Engineer: The target is an HNH domain-containing protein from an unclassified Mesorhizobium, possibly just one domain of it.

Target sequence: MVTSYNLSEEQFRAITKLGADASGREGERSEEEGARRLRLHWAIERKPQLVAAFKASLTSFACTVCGFDFERTYKERGIGFIECHHTKPVAEIRPGEKTRLSDLRAVSSNCHQMLHRKPMLMVEELRDVVEGK

Starting minibinder: LSGFSEEVIFGLVDIAFDAARQGKTFEEMAEAQKAYLRKNVPSLSDREIERAFRQHERRLRAAWREAKAAVAREQRAQ

A model of the two together, with the target as the first chain:
């Protein structure tokens, strides 16, 4: 729900501004930070609008790791299909921080699974593996 | 579309999801997106906007189907 997402974003900004003005209380900061991280995690998991916006920003739907293109291989069935990888762990997202489209990467399903195997790799690191570097 | 600000991109997405919730057609959604662009990106001519929508129609329709599917899932969860 896009309206709900925008409201949450404004709420995060307002809380961050208030928190910055009143910072210096660790207990208070910790509780607000925890609540914001939980809400942001839910928002990320529940915001198909974010994925739609990311795809709308793409100039290429080929995987940034291996170059696989769903439309090239699967034709009509693959049009507009690519997975969206979040490069910033939820625990590192600060209260009021927006997920920027630049924090997202287009990846094939295979590469997306490989990025998440432990120890987790950055996109550039997995690309090096694929290229044999 | 890749050259738009994030604010414009999110605005276009808002229109698509609102249209899906209202049961609009792809054509109705697309006209609303074009009107949004005319108002918020005045550097684009009507001709440039129409060309972009024609050139990317297959991907726009795929994105529209995904928006409708997401709205359907949202409505079942309620």
């Amino acid at each position: 729900m896009v309206t709900s997402y925008n409201l949450s974003e404004e709420q995060f900004r307002a809380i961050t501004k208030l928190g910055a003005d009143a910072s210096g209380r660790e207990g208070e900061r910790s509780e607000e930070e925890g609540a914001r991280r939980l809400r942001l995690h839910w928002a990320i998991e529940r915001k198909p609008q974010l994925v739609a916006a990311f795809k709308a920003s793409l100039t290429s739907f080929a995987c940034t790791v291996c170059g696989f293109d769903f439309e090239r291989t699967y034709k009509e069935r693959g049009i507009g299909f690519i997975e969206c990888h979040h490069t910033k762990p939820v625990a590192e997202i600060r209260p009021g921080e927006k997920t920027r489209l630049s924090d997202l990467r287009a990846v094939s399903s295979n590469c997306h699974q490989m990025l998440h195997r432990k120890p987790m790799l950055m996109v550039e690191e997995l690309r090096d593996v694929v290229e044999g570097k | 579309l890749s050259g738009f600000s994030e604010e414009v991109i999110f605005g276009l997405v808002d229109i698509a999801f609102d249209a899906a919730r209202q049961g609009k057609t792809f054509e109705e959604m697309a006209e609303a997106q074009k009107a949004y662009l005319r108002k918020n990106v005045p550097s684009l001519s009507d001709r440039e906007i129409e060309r972009a929508f024609r050139q990317h129609e297959r991907r726009l329709r795929a994105a529209w189907r995904e928006a409708k599917a997401a709205v359907a899932r949202e409505q079942r969860a309620q």

Analyst: All structures and binding outcomes here come from a prediction model, not from measurement.

Engineer: Step 1 is L1M, in the loop at the start of the binder. How does it fare?

Analyst: It is predicted to be very harmful. L1 only grazes the target's A56, yet with methionine the model cannot place the binder reliably. So faint a contact doesn't explain the loss, and the starting sequence remains the working design.

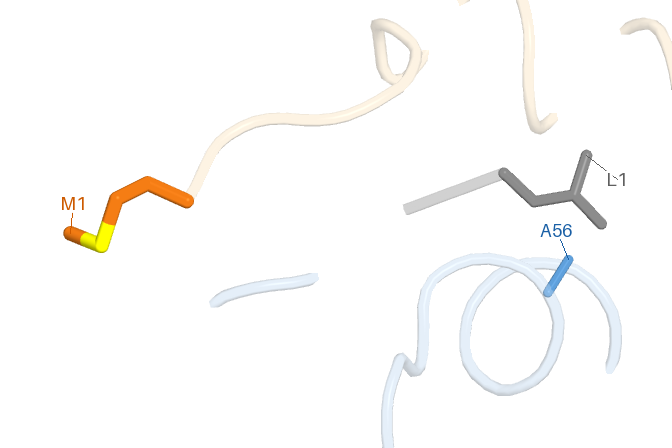
Binder mutation L1M near target A56, with the old side chain in gray, the new one in orange and the target in blue. Here and below, any dashes link polar atoms that lie close in one sampled model; only those that persist from model to model count as bonds in the text.

Engineer: What about R58F, in the binder's third helix?

Analyst: That variant is much less likely to bind, by the model. R58 forms a salt bridge with the target's E76 and rests against its I79. Phenylalanine keeps some bulk but cannot pair with an acid, which may be why no dependable binding mode emerges.

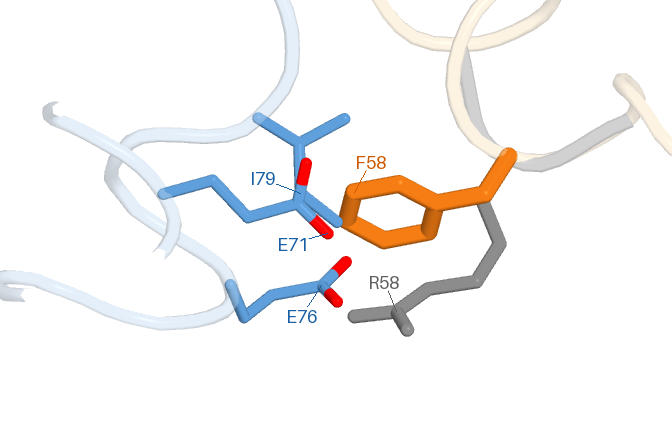
Binder mutation R58F with target E71, E76 and I79.

Engineer: Step 3 combines F17V and R21Q in the first helix with E66D in the third.

Analyst: The result is far inferior by the score, with the binder's position uncertain. F17 lies against the target's P48, Q49 and A52, R21 brushes its Q49, and E66 pairs with its K55. All three side chains get shorter and might lose reach, but this step cannot apportion the blame.

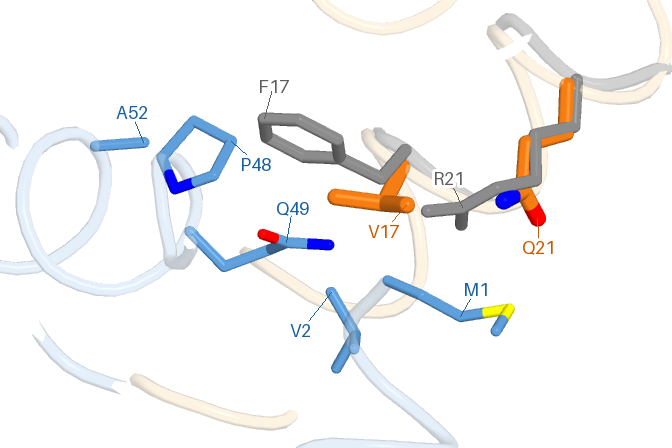
Binder mutations F17V and R21Q near target P48, Q49 and A52.

Engineer: And E74Q, toward the end of the third helix?

Analyst: It is computed to be unfavorable. E74 has no lasting contact with the target. With the neutral glutamine, the binder shifts and lightly touches the target's E45 and P48. Those touches don't account for the decline, and E74 stays.

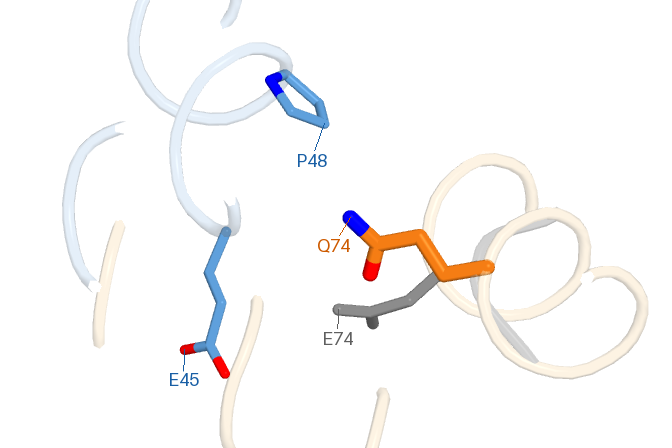
Binder mutation E74Q with target E45 and P48.

Engineer: What does R59H do, in the same helix?

Analyst: I expect a much weaker binder from that prediction. R59 leans on the target's F61 and makes a salt bridge with its E71. Histidine is shorter and mostly uncharged, and gives no trustworthy complex. Its rigid ring may be a poor substitute for a flexible side chain here.

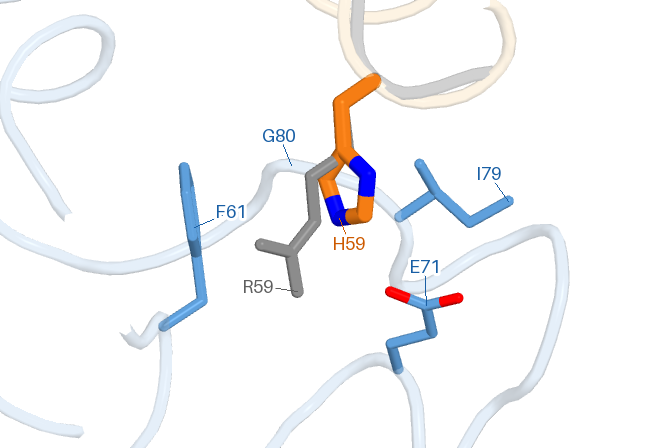
Binder mutation R59H with target F61, E71, I79 and G80.

Engineer: Step 6 is V13L, in the first helix.

Analyst: The prediction marks it as severely harmful. V13 sits against Q49, A52 and A53 on a target helix. Alanines let two helices approach closely, so leucine's extra carbon may not fit. The model no longer settles on an arrangement.

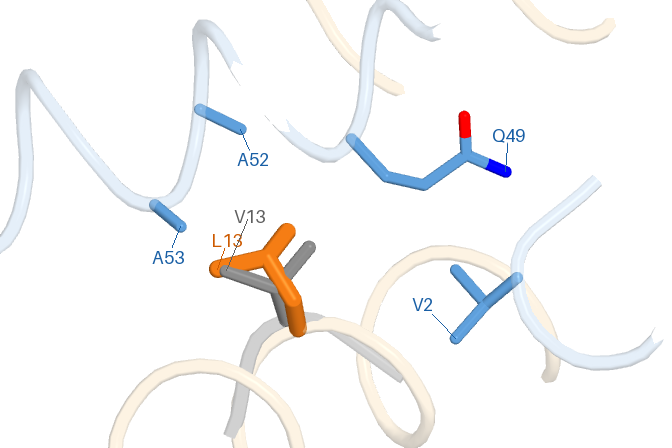
Binder mutation V13L with target Q49, A52 and A53.

Engineer: How about V13I, R58Y and R59N together?

Analyst: Together they are computed to be strongly unfavorable, and the docking is unresolved. Isoleucine adds bulk where V13 meets the target's alanines, while tyrosine and asparagine remove the charges that pair with its E76 and E71. Any of these could contribute.

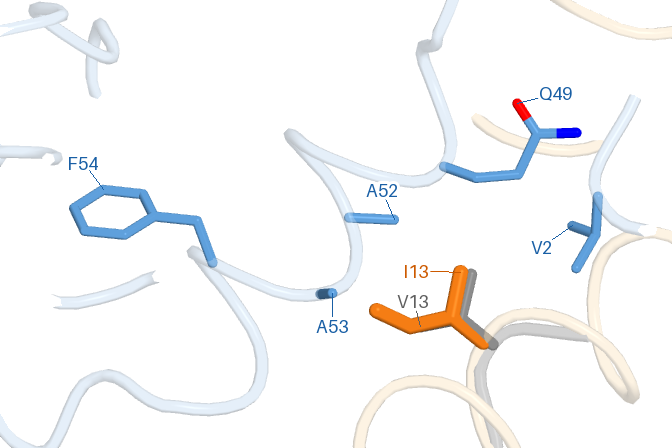
Binder mutation V13I with target Q49, A52 and A53.

Engineer: Step 8 makes D14Y, F17V and R21I, all along the first helix.

Analyst: By the model, binding becomes far less likely. D14 and R21 only skim the target's V2 and Q49, respectively, while F17 has the substantial contacts. The more hydrophobic flanking residues don't yield a convincing complex alongside V17, though their own effects are unknown.

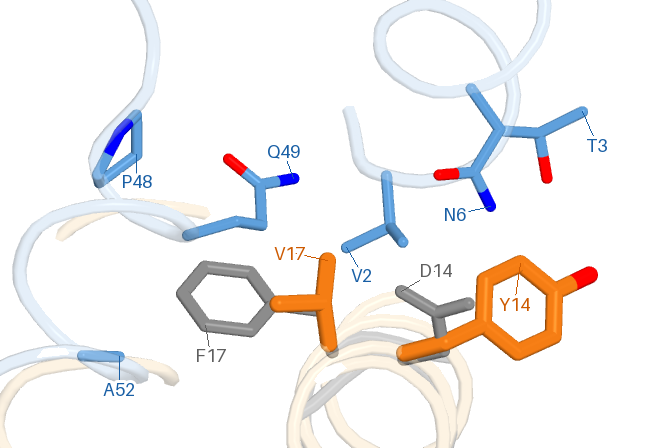
Binder mutations F17V and D14Y near target V2, P48, Q49 and A52.

Engineer: And F17V alone?

Analyst: It too is far inferior by the score, with no reliable placement. Valine probably cannot cover the target's P48, Q49 and A52 as the broad ring does. This mutation could by itself account for steps 3 and 8, although that doesn't clear its companions.

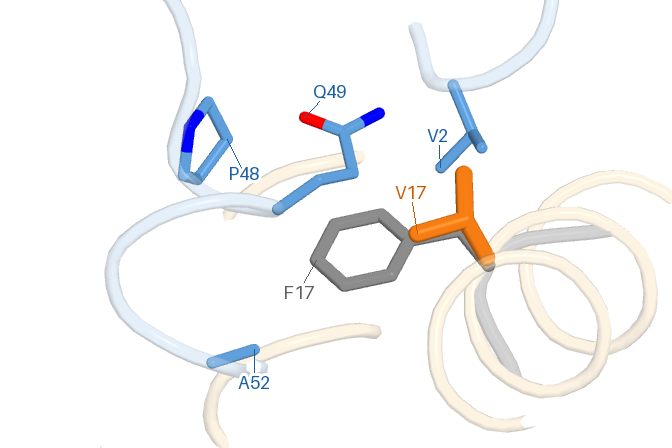
Binder mutation F17V with target V2, P48, Q49 and A52.

Engineer: What happens with F17K?

Analyst: That is expected to be a much weaker binder. Lysine has length, but it puts a thin, charged chain where a flat ring meets the target's P48 and A52, and the fit becomes uncertain. Both replacements suggest that this patch needs a wide nonpolar face.

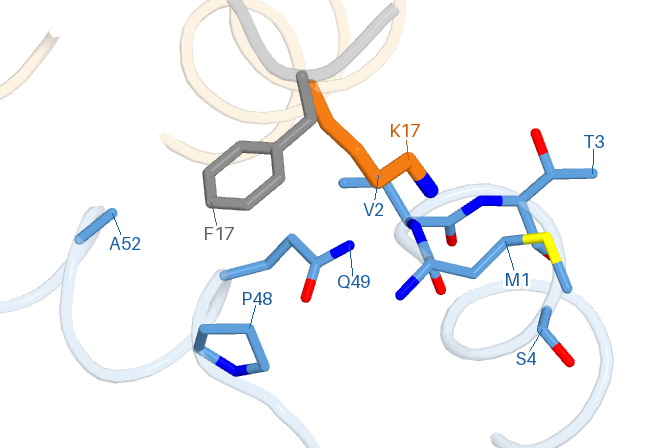
Binder mutation F17K with target P48, Q49 and A52.

Engineer: Step 11 returns to the opening loop with L1F.

Analyst: It is predicted to be highly harmful. As with methionine, a hydrophobic replacement leaves the model unsure where the binder goes. Leucine's slight touch on the target's A56 offers little explanation for either result. The working design is still the starting one.

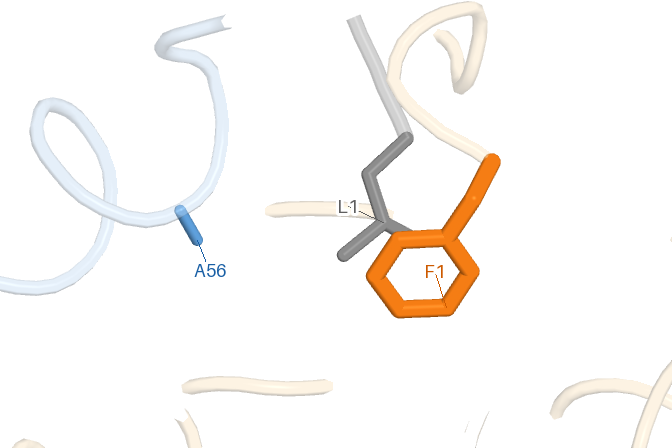
Binder mutation L1F with target A56.

Engineer: What about D18G, in the first helix?

Analyst: It is predicted to be helpful, and it enters the working design. Neither aspartate nor glycine holds a steady contact with the target, but the binder's position shifts. Removing a charge or loosening the helix might let it settle differently; the contacts don't reveal the cause.

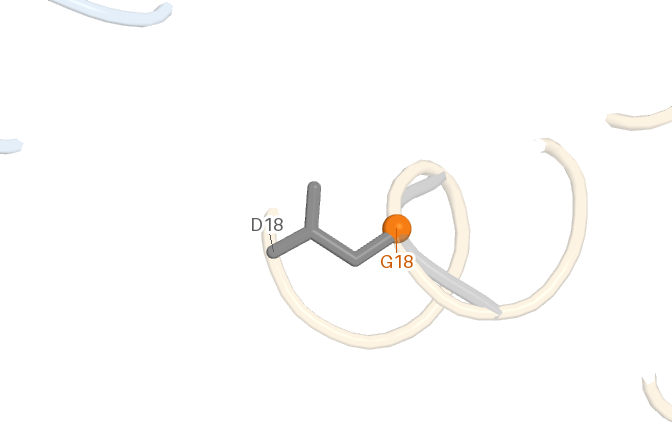
Binder mutation D18G, with no target residue close enough to be drawn.

Engineer: On that background, step 13 adds E7Q, R21K and R59D.

Analyst: The combination is computed to be very unfavorable, with no clear binding mode. In the working design, E7 hydrogen-bonds to the target's S8, R21 grazes its Q49, and R59 contacts its F61 and I79 while pairing with E71. Aspartate could repel that glutamate, but the other mutations may matter too.

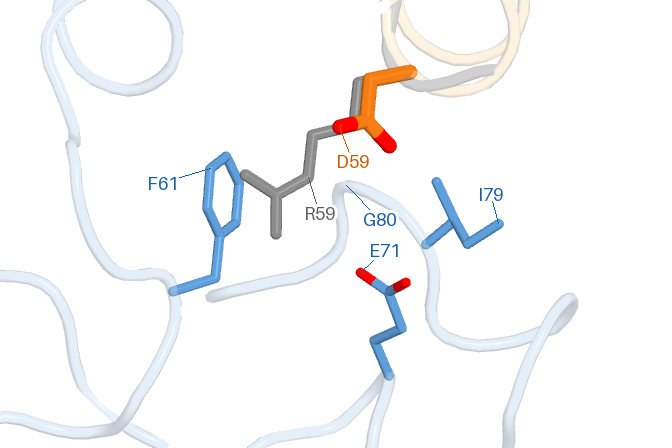
Binder mutation R59D with target F61, E71, I79 and G80.

Engineer: How do L1H, F10Y and R58E fare?

Analyst: They make binding much less likely, by the model, which finds no secure placement. F10 nestles among the target's L50, A53 and L101, where a hydroxyl could be costly to bury. R58E reverses the charge facing the target's E76, and L1H alters a position already seen to be sensitive. None is isolated here.

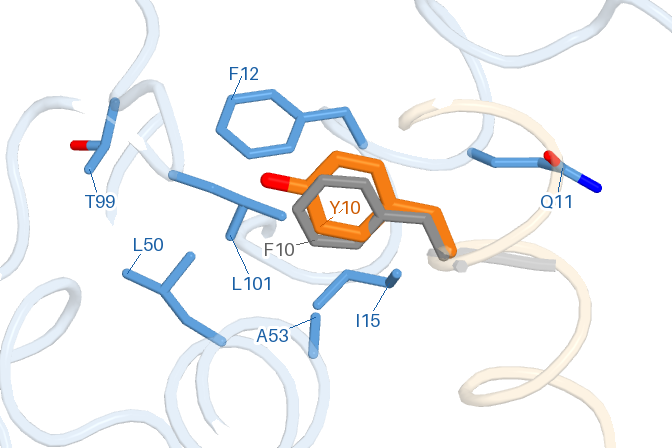
Binder mutation F10Y near target L50, A53 and L101.

Engineer: Step 15 is E7N and F10M, plus Y36N in the second helix.

Analyst: The set is predicted to be harmless, leaving things about level, and the working design doesn't change. The binder shifts, N7 loses the hydrogen bond to the target's S8, and N36 loses a faint touch on its Q11. M10 keeps only the target's A53 from the ring's contacts. Flexible, nonpolar methionine seems tolerable, at least in this company.

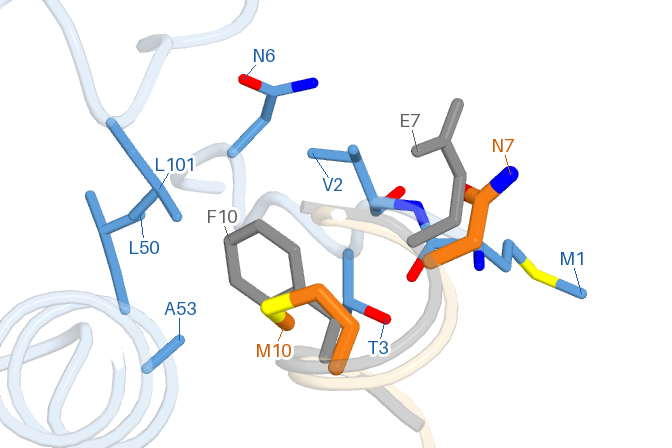
Binder mutations F10M and E7N near target L50, A53 and L101.

Engineer: What about R59Q, L60V and A70S, all in the third helix?

Analyst: That variant is superior by the score, and all three are carried forward. Q59 gives up the target's E71 and I79, but keeps F61, adds A56 and hydrogen-bonds to the backbone of L58. Position 60 has no steady target contact before or after, and S70 meets the target's P48 as alanine did.

As the binder shifts, its L1 settles onto the target's A56 and its E6 gains a salt bridge with R100. Its R58 trades the target's I79 for F61, and its S2 loses its firmer contact with T59. Glutamine's neutral amide suits a backbone partner, but no single mutation can be given the credit.

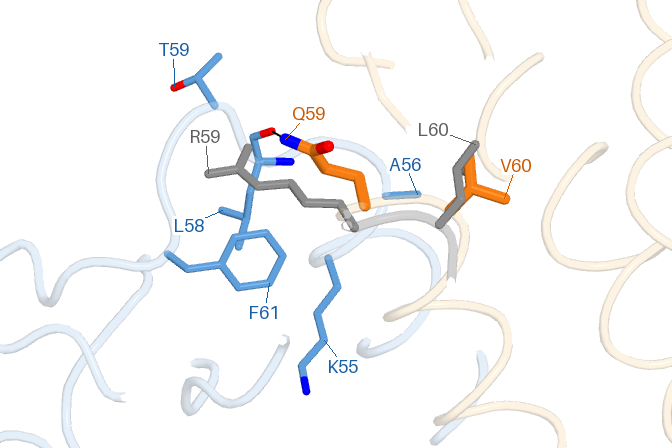
Binder mutations R59Q and L60V near target A56, L58 and F61.

Engineer: Step 17 puts S2A in the opening loop and A62G and A63G in the third helix.

Analyst: That is expected to be a far weaker binder, and its placement is doubtful. S2 only brushes the target's A56, S57 and T59, whereas A62 rests on its K55 and F61, and A63 on its A52. Adjacent glycines remove those methyl groups and may destabilize the helix, though S2A could share the blame.

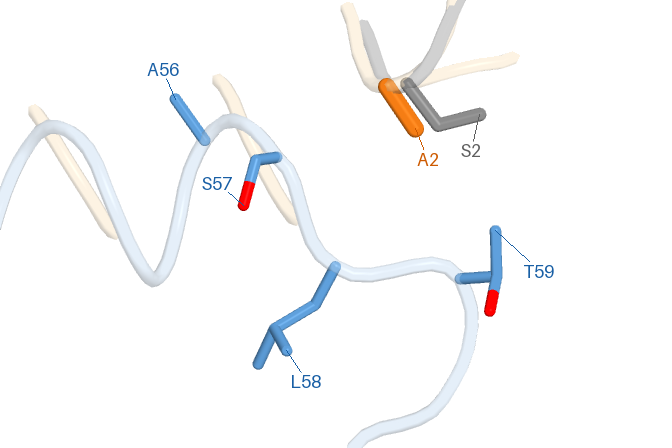
Binder mutation S2A with target A56, S57, L58 and T59.

Engineer: And F10I, in the first helix?

Analyst: It is computed to be strongly unfavorable, so F10 stays. The ring contacts the target's Y5, L50, A53 and L101; with isoleucine the binder moves, and position 10 has no steady partner. Since methionine is tolerated in step 15, isoleucine's shorter, branched shape may matter more than the missing ring.

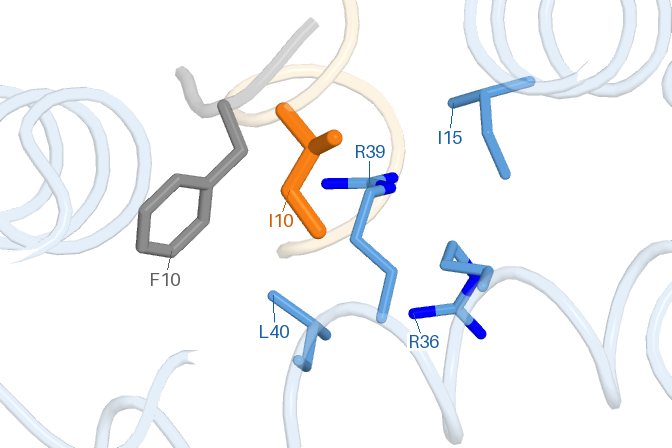
Binder mutation F10I with target I15, R36, R39 and L40.

Engineer: Which design comes out best overall?

Analyst: The working design from step 16, carrying D18G, R59Q, L60V and A70S. It is predicted to be a much stronger binder than the start, and the model is confident about its interface.

Final sequence: LSGFSEEVIFGLVDIAFGAARQGKTFEEMAEAQKAYLRKNVPSLSDREIERAFRQHERQVRAAWREAKASVAREQRAQ

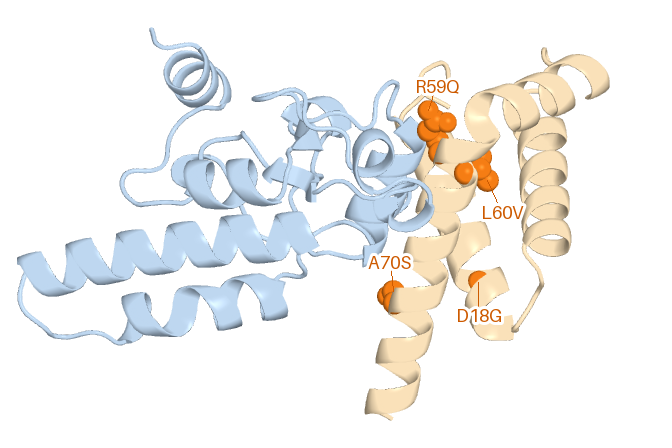
The final complex, with the target in pale blue, the binder in pale orange and the side chains that differ from the start as orange spheres.

Engineer: So what does this target want from a binder?

Analyst: The predictions favor a closely fitted nonpolar stripe on the binder's first helix. I9 and F10 cover the target's A53 and L101, a compact V13 meets its A52 and A53, and a broad F17 lies over its P48, Q49 and A52. Nearby, binder L1 contacts the target's A56 through both packing and a backbone hydrogen bond.

On the third helix, they favor small A62 and A63 against the target, and a neutral Q59, adopted alongside V60 and S70, reaching the backbone of target L58. Complementary charges border this core: binder E6 pairs with target R100, binder E66 with target K55, and binder R58 now with target D69 and E71.

The predictions argue against enlarging binder V13, replacing F17 with valine or lysine, or substituting L1. They also disfavor F10I, R58F, R59H and E74Q, with weaker evidence against paired glycines at 62 and 63. Positions without steady contacts still deserve attention, since D18G improves the prediction without any such contact.